# A walk through a minibinder's interface with a Bacteroidales transcriptional repressor

Near the start of the target chain is an exposed tyrosine that meets residues from four different strands of the binder. The target is a transcriptional repressor from Bacteroidales, and the sequence shown may be one domain of it. The binder is a 91-residue minibinder. Every structure here, and every change in binding, comes from computation and not from the bench.

Target sequence: MSLTESYTLLSPSRLTEMMHNAGVRPSVQRIAVLSHIANLRRHPTADEIYTDLVEEFPSMSRTTVYNSLHALTSGRLVKELEIESGNRHYDFALQPPHGHFICRRCGRITDVEIPDGIELSLMPGFRADSMDVYFKGICKDCTE

Starting binder sequence: MKIKEVEAPVKLADLDGSRPKRVDVDLITEDGRVIKAKANVNLVETKDGKEIVAFQLINAENNLWIVGAFEAEPLDEDTLKLTPLEVEELQ

A model of the two together, with the target as the first chain:
Amino acid sequence: MSLTESYTLLSPSRLTEMMHNAGVRPSVQRIAVLSHIANLRRHPTADEIYTDLVEEFPSMSRTTVYNSLHALTSGRLVKELEIESGNRHYDFALQPPHGHFICRRCGRITDVEIPDGIELSLMPGFRADSMDVYFKGICKDCTE
Amino acid sequence: MKIKEVEAPVKLADLDGSRPKRVDVDLITEDGRVIKAKANVNLVETKDGKEIVAFQLINAENNLWIVGAFEAEPLDEDTLKLTPLEVEELQ
């Protein structure tokens, strides 16, 4: 586990270690994709990742980005945000639990704290593996 | 290389935290060199509420890959001075 008390910068060496620990074979392309998500801490789509990286990585294809995201998601280093059909967003998975606010005006996805008191009482026969909290509306910048 | 500071021609207000911006930057090294490059920058917030700039530069032609976290202060109306908090270079 990475320990970043003051901020969330993760070196390529640290990301490589995380991949090894998660059973994901490292590659330069996979490290670049994970670093883009983890260090810039924004909720990019695969096309946004591709567009931002292809100028510096001519060998980067859209297929390589999708395959990298699949591997990283399978290794639980990246989390796919299920906000709307047809346009997947991605988040760094090794963060404290949080929710996401989606602005319908600008499309921005913002990390938000999950409200206190949201707990699932486990009933006999139920086991929760995860919880996802989404808020949809108008962000503060769009209400001004 | 040891980076003393970065000059980034971007306003703090233009970093809205939603998507990285690609910016032409001047990397100023501790030994006084100025290296011109393109980087992806974004505004992020640490868990104690401090705003910092996340920085990633990948230049495959020059075998240069830098990631970092920087404190930002306006140098002028259109330029930020970025001072390193943590910087890593992949060789």

That tyrosine is the target's Y7, and in the starting model the binder's T46, I52, A69 and L85 all rest against it. Nearby, the binder's V67 and A69 meet the target's L9, and V67 and L90 meet P12. The binder's W65 lies over a nonpolar patch made by the target's V28, I31 and A32. The rest of the interface is more polar. The binder's D16 forms a salt bridge with the target's R108, and its R22 does the same with E55 and E56. The binder's N42 hydrogen-bonds to the backbone of the target's L40, and its Q56 to S35. Each variant below starts from the running best at that point.

1. The first variant carries R19F, a mutation in a binder loop. Against the target, the R19F variant is predicted to perform about on par with the running best, so R19 stays. The arginine is only loosely near the target's R42 and E48, while the phenylalanine lies against R41. Perhaps the new contact roughly makes up for the lost positive charge near E48.

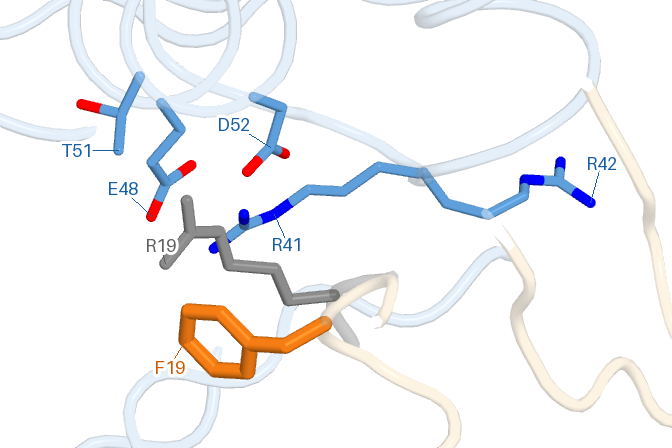
Close-up of R19F near the target's R41, R42 and E48, with the old side chain in gray, the new one in orange and the target's residues in blue. These views use one predicted model apiece and draw its polar contacts as dashes; a bond that most other predictions lack is treated as absent in the text.

2. The next variant combines N42H, on strand 3, with F55Y, on strand 4. Relative to the running best, N42H + F55Y is predicted to make the interaction with the target weaker, and neither mutation is kept. N42 starts with a side-chain hydrogen bond to the backbone of the target's L40, whereas F55 is only marginally near that leucine. Neither new side chain is placed with confidence. Losing the asparagine's hydrogen bond may matter, but the two mutations can't be separated.

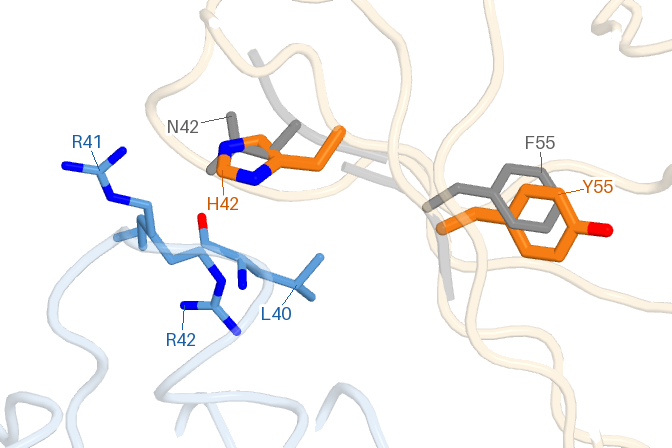
Close-up of N42H and F55Y near the target's L40, R41 and R42.

3. This variant carries V67I, on strand 5. Its predicted affinity probably stays about level with the running best, and V67 is retained. Valine sits against the target's L9 and P12; isoleucine keeps L9 and exchanges P12 for N39. Both side chains are nonpolar and similar in size, which may be why so little changes.

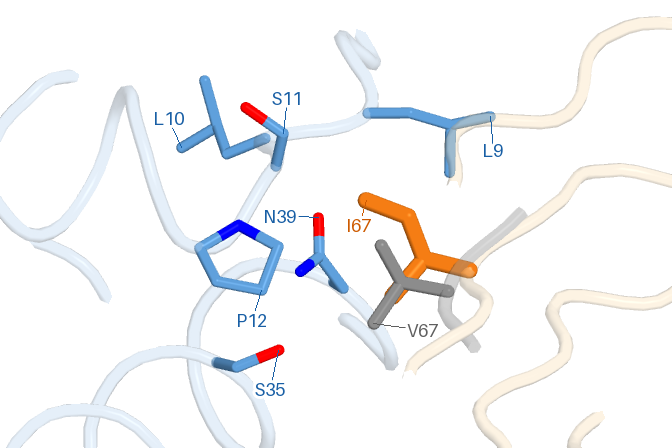
Close-up of V67I near the target's L9, P12 and N39.

4. Here the mutation is A60L, in a binder loop. Against the target, the A60L variant is predicted to perform far better than the running best. It becomes the new running best, and L60 is carried forward. The original alanine only grazes the target's E56, while the leucine reaches F57 and lies against it. A larger nonpolar side chain probably suits this aromatic neighbor.

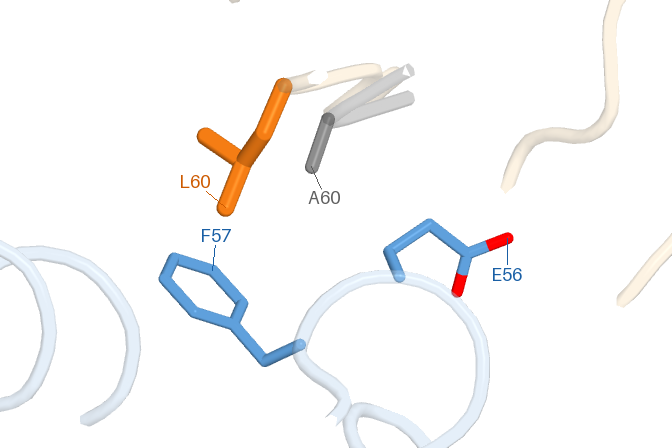
Close-up of A60L near the target's E56 and F57.

5. This variant pairs Q56G, on strand 4, with W65F, on strand 5. Relative to the running best, Q56G + W65F is predicted to make the interaction much weaker, so both original residues stay. Q56 hydrogen-bonds to the target's S35 and rests against L40; glycine has no side chain to do either. W65 covers the target's V28, I31, A32 and F57, but the phenylalanine keeps only V28 and F57. New contacts from the binder's I52 and E88 don't rescue the prediction. Lost side-chain size at both positions is a likely reason, though their shares are unknown.

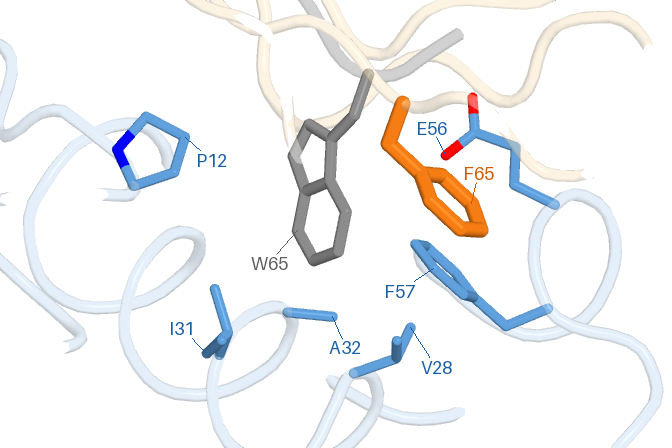
Close-up of W65F near the target's V28, I31, A32 and F57.

6. The next variant joins L60V, in the loop, to E86I, on strand 6. Its affinity probably sinks below the running best, by prediction, and L60 and E86 remain. Valine at position 60 loses the target's F57 and comes only lightly near E56. Isoleucine at position 86 keeps the glutamate's contact with the target's L9 and adds L3. The shorter side chain at position 60 is a plausible cause, but E86I hasn't been tested alone.

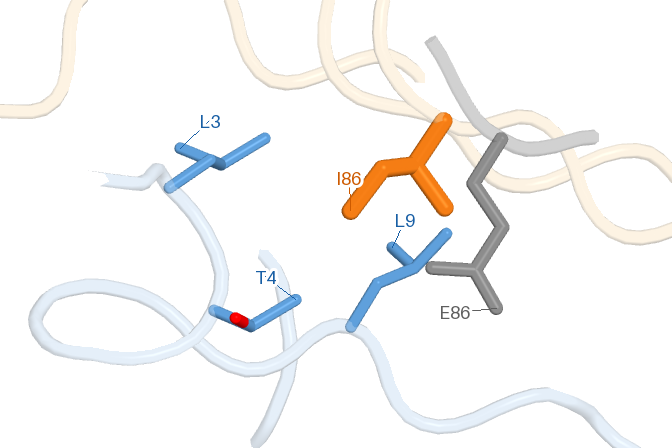
Close-up of E86I near the target's L3 and L9.

7. This variant carries A54E, on strand 4. Against the target, it is predicted to perform far worse than the running best, and A54 stays. The alanine lies against the target's L40, but the model can't place the glutamate confidently. A larger, charged side chain is probably a poor match for a spot beside a leucine.

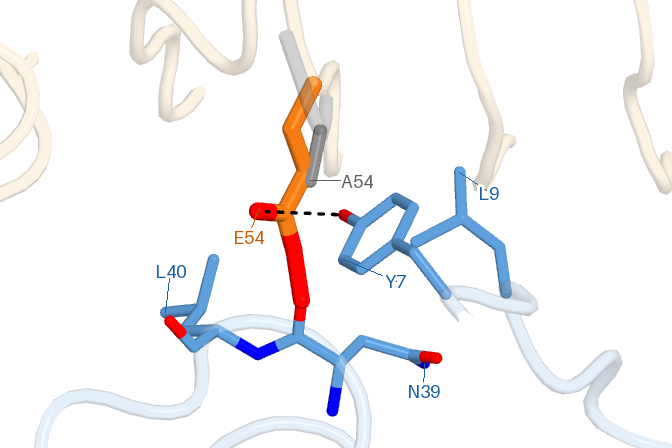
Close-up of A54E near the target's Y7 and L40.

8. The mutation here is L60H, back in the loop. Relative to the running best, L60H is predicted to make the interaction with the target weaker, and L60 is kept. The histidine still lies against the target's F57 and even gains a side-chain hydrogen bond to the backbone of E56. The contacts alone therefore don't explain the loss; histidine's greater polarity beside F57 may contribute.

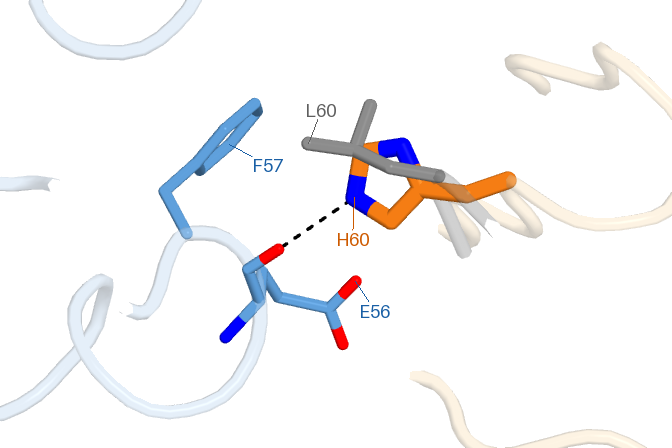
Close-up of L60H near the target's E56 and F57.

9. This variant carries N40E, on strand 3. Its affinity probably sinks far below the running best, according to the prediction, so N40 remains. The asparagine's side chain hydrogen-bonds to the backbone of the target's D52. The glutamate loses that bond, sits against L40 and puts its negative charge close to D52. Repulsion between like charges is a likely part of the cost.

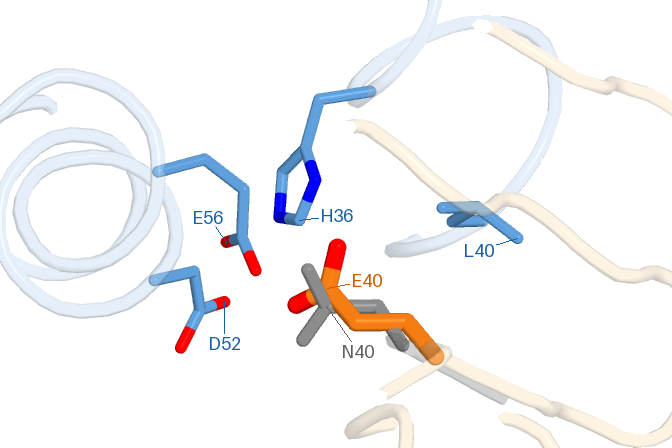
Close-up of N40E near the target's L40 and D52.

10. Next comes G68E, on strand 5. Against the target, the G68E variant is predicted to perform far worse than the running best, and G68 stays. The glycine makes only slight contact with the target's L9, and the glutamate has no reliable position in the model. There may simply be too little room here for a long side chain.

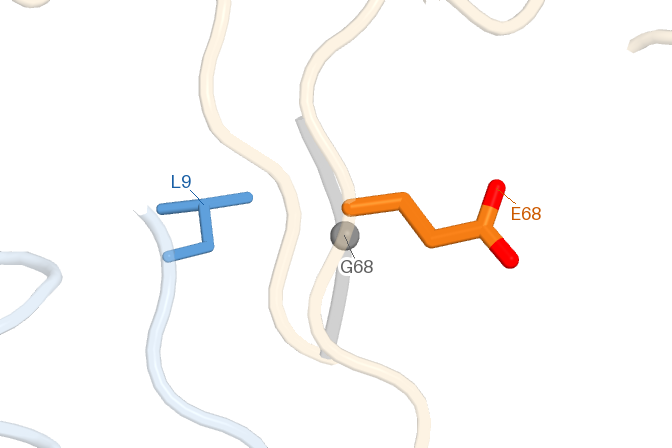
Close-up of G68E near the target's L9.

11. This variant combines P20T, in the loop before strand 2, with L90H, on strand 6. Relative to the running best, P20T + L90H is predicted to make the interaction stronger. It becomes the new running best, and both mutations are carried forward. The proline rests against the target's R41; the threonine instead comes lightly near H36, L40, R42 and D52. At position 90, leucine and histidine both lie against P12. Elsewhere the binder's D16 gains a backbone hydrogen bond to R108, K38 meets E55, and N40 meets D52, while V44 loses Y7. A polar threonine may suit its mixed surroundings, but the model doesn't show which mutation helps.

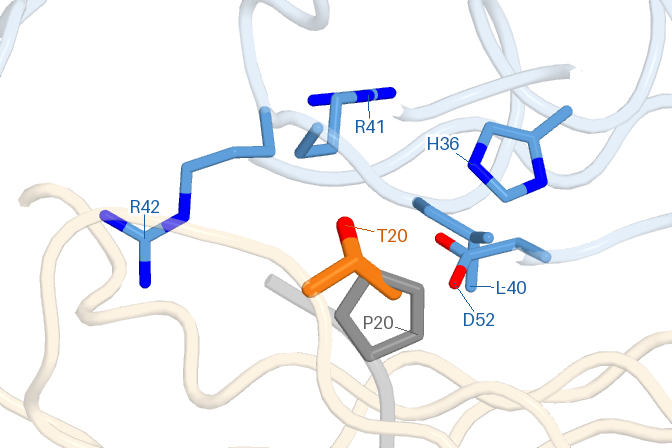
Close-up of P20T near the target's H36, L40, R41, R42 and D52.

12. The mutation here is V67A, on strand 5. The V67A variant's affinity probably sinks far below the running best, again by prediction, and V67 is retained. Valine sits firmly against the target's L9, while alanine has only faint contact with L9 and N39. The smaller side chain probably leaves L9 poorly covered.

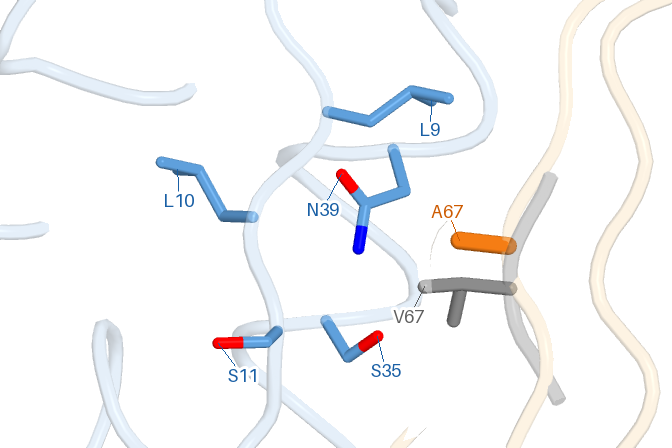
Close-up of V67A near the target's L9 and N39.

13. This variant pairs A54S with F55K, neighbors on strand 4. Against the target, it is predicted to perform far worse than the running best, and both original residues remain. A54 lies against the target's Y7 and L40, while F55 has only a weak contact with L40. Neither replacement can be placed confidently. Added polarity near these residues may be unfavorable, but the pair doesn't reveal which mutation costs more.

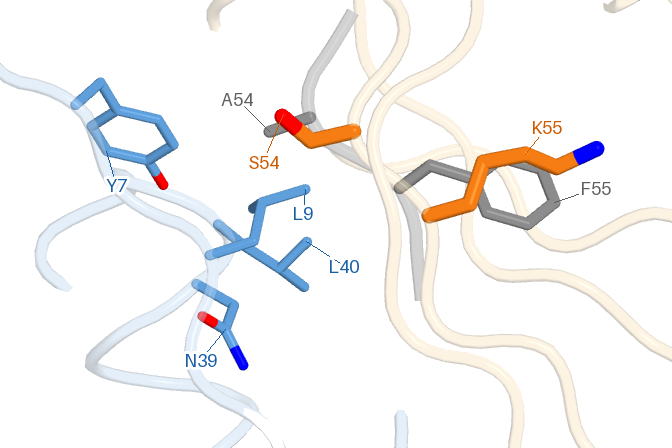
Close-up of A54S and F55K near the target's Y7 and L40.

14. Here G68R returns to the glycine on strand 5. Relative to the running best, G68R is predicted to make the interaction with the target much weaker, so G68 stays. The arginine makes only a slight contact with the target's L9, much as the glycine does with Y7 and L9. The binder's R19 gains a salt bridge with E48, but N40 loses D52, A54 loses L40 and E86 loses L9. Since G68E also does badly with the opposite charge, size seems a likelier problem than charge.

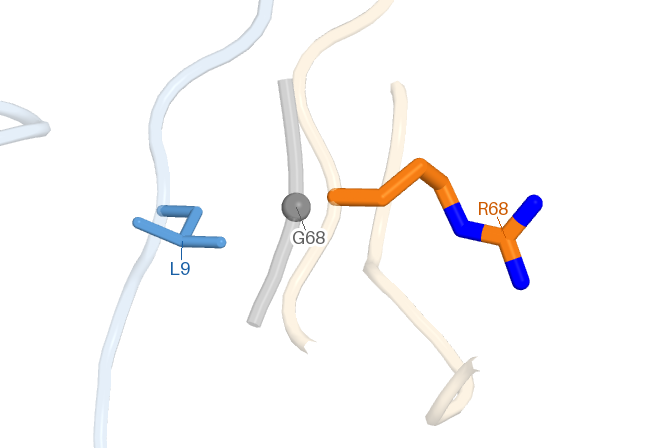
Close-up of G68R near the target's L9.

15. This variant carries S18P, in the loop beside D16. Its affinity probably rises above the running best, as predicted. It becomes the new running best, and P18 is carried forward. Both side chains have only light contact with the target's R42, C106 and R108, with G107 added for proline. The clearer gains are next door: the binder's R19 now meets E48, and T20 meets L40 and R42. The benefit may come through these neighbors, though the contacts don't prove it.

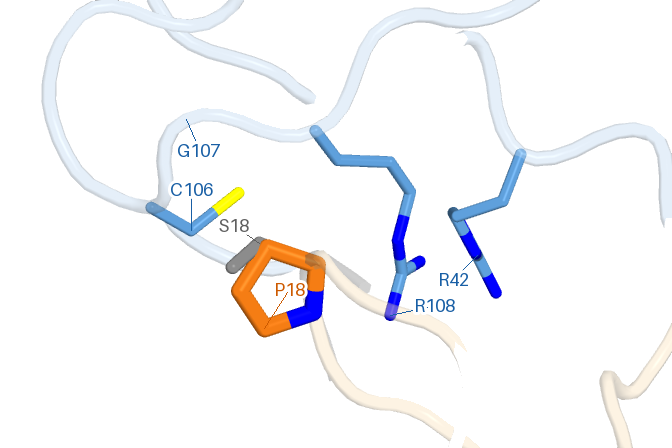
Close-up of S18P near the target's R42, C106, G107 and R108.

16. The next mutation is I58R, on strand 4. Against the target, the I58R variant is predicted to perform about on par with the running best, and I58 stays. Both side chains lie against the target's E56 and F57, and the arginine adds a hydrogen bond to the backbone of E56. In the loop, P18 gains R108 and T20 gains H36, but T20 loses L40, R42 and its hydrogen bond to D52. These gains and losses may roughly cancel.

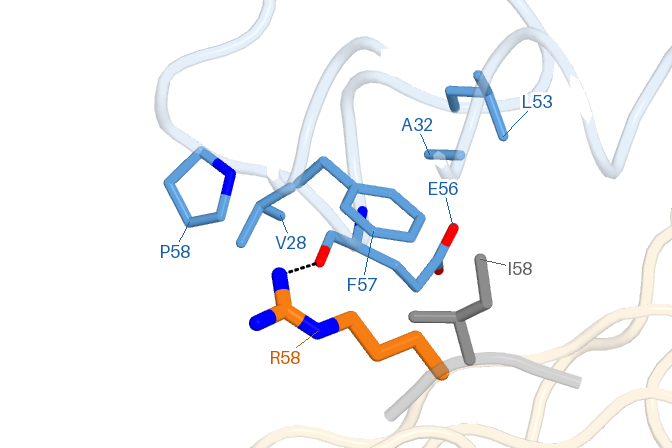
Close-up of I58R near the target's E56 and F57.

17. This variant carries V41Y, on strand 3. Relative to the running best, V41Y is predicted to make the interaction with the target weaker, so V41 remains. The valine only skims the target's L40, and the larger tyrosine does little more, adding a light contact with R42. Meanwhile the binder's G17 loses its backbone hydrogen bond to R42, R19 loses E48 and T20 loses L40. The tyrosine's added bulk may disturb this region without earning a firm contact.

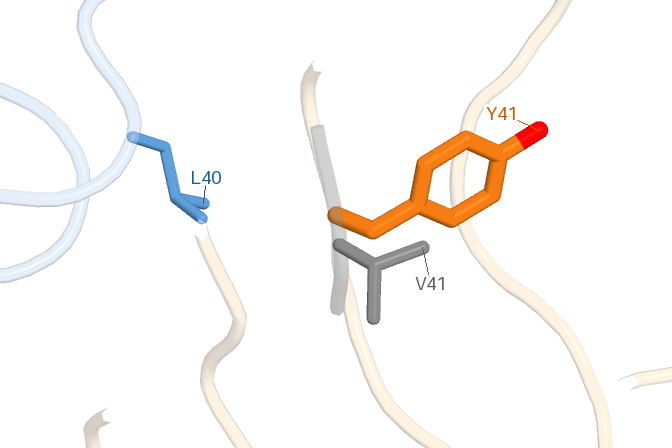
Close-up of V41Y near the target's L40.

The best design overall is the S18P variant, which also carries A60L, P20T and L90H. It is predicted to bind far better than the starting design, and its modeled interface is confident.

Final binder sequence: MKIKEVEAPVKLADLDGPRTKRVDVDLITEDGRVIKAKANVNLVETKDGKEIVAFQLINLENNLWIVGAFEAEPLDEDTLKLTPLEVEEHQ

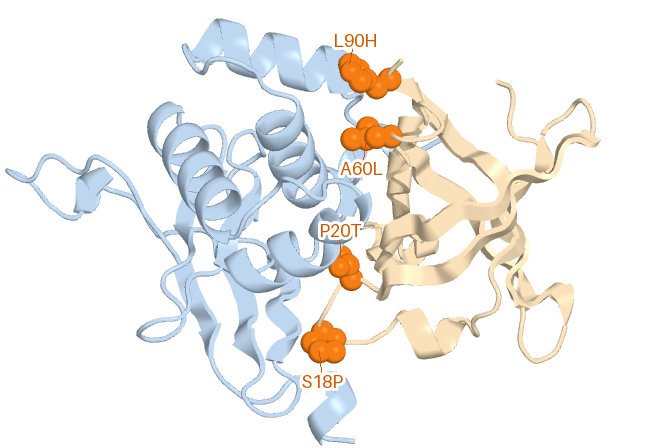
The whole final complex, with the target in pale blue, the binder in pale orange and the side chains that differ from the start as orange spheres.

What does this target seem to want from a binder? The predictions favor a nonpolar center with a polar rim. At position 60, leucine is favored beside the target's F57: alanine and histidine both do worse, and valine does worse in a pair with E86I. At position 67, a branched nonpolar side chain suits the target's L9; valine and isoleucine come out about equal, while alanine is much poorer. W65 covers a broad nonpolar patch, and Q56 bonds to S35, so both look worth keeping, although they were only changed together.

Small residues matter too. The predictions favor alanine at position 54, near the target's Y7 and L40, and clearly disfavor glutamate there; serine was tried only alongside F55K. Glycine is favored at position 68, where both long, charged side chains do badly. Tyrosine at position 41 also looks unhelpful.

Around the rim, charge and hydrogen bonding come first. The binder's D16 pairs with the target's R108, and R22 with E55 and E56. N40 should stay neutral and able to hydrogen-bond near D52, so a negative charge there is best avoided. N42 makes similar use of the backbone of L40, but its replacement was tested only with F55Y. In the loop, proline is favored at position 18. Threonine at 20 and histidine at 90 are favored as a pair, with their separate effects unknown. Positions 19 and 58 look more tolerant, since the one substitution tried at each leaves predicted binding about unchanged.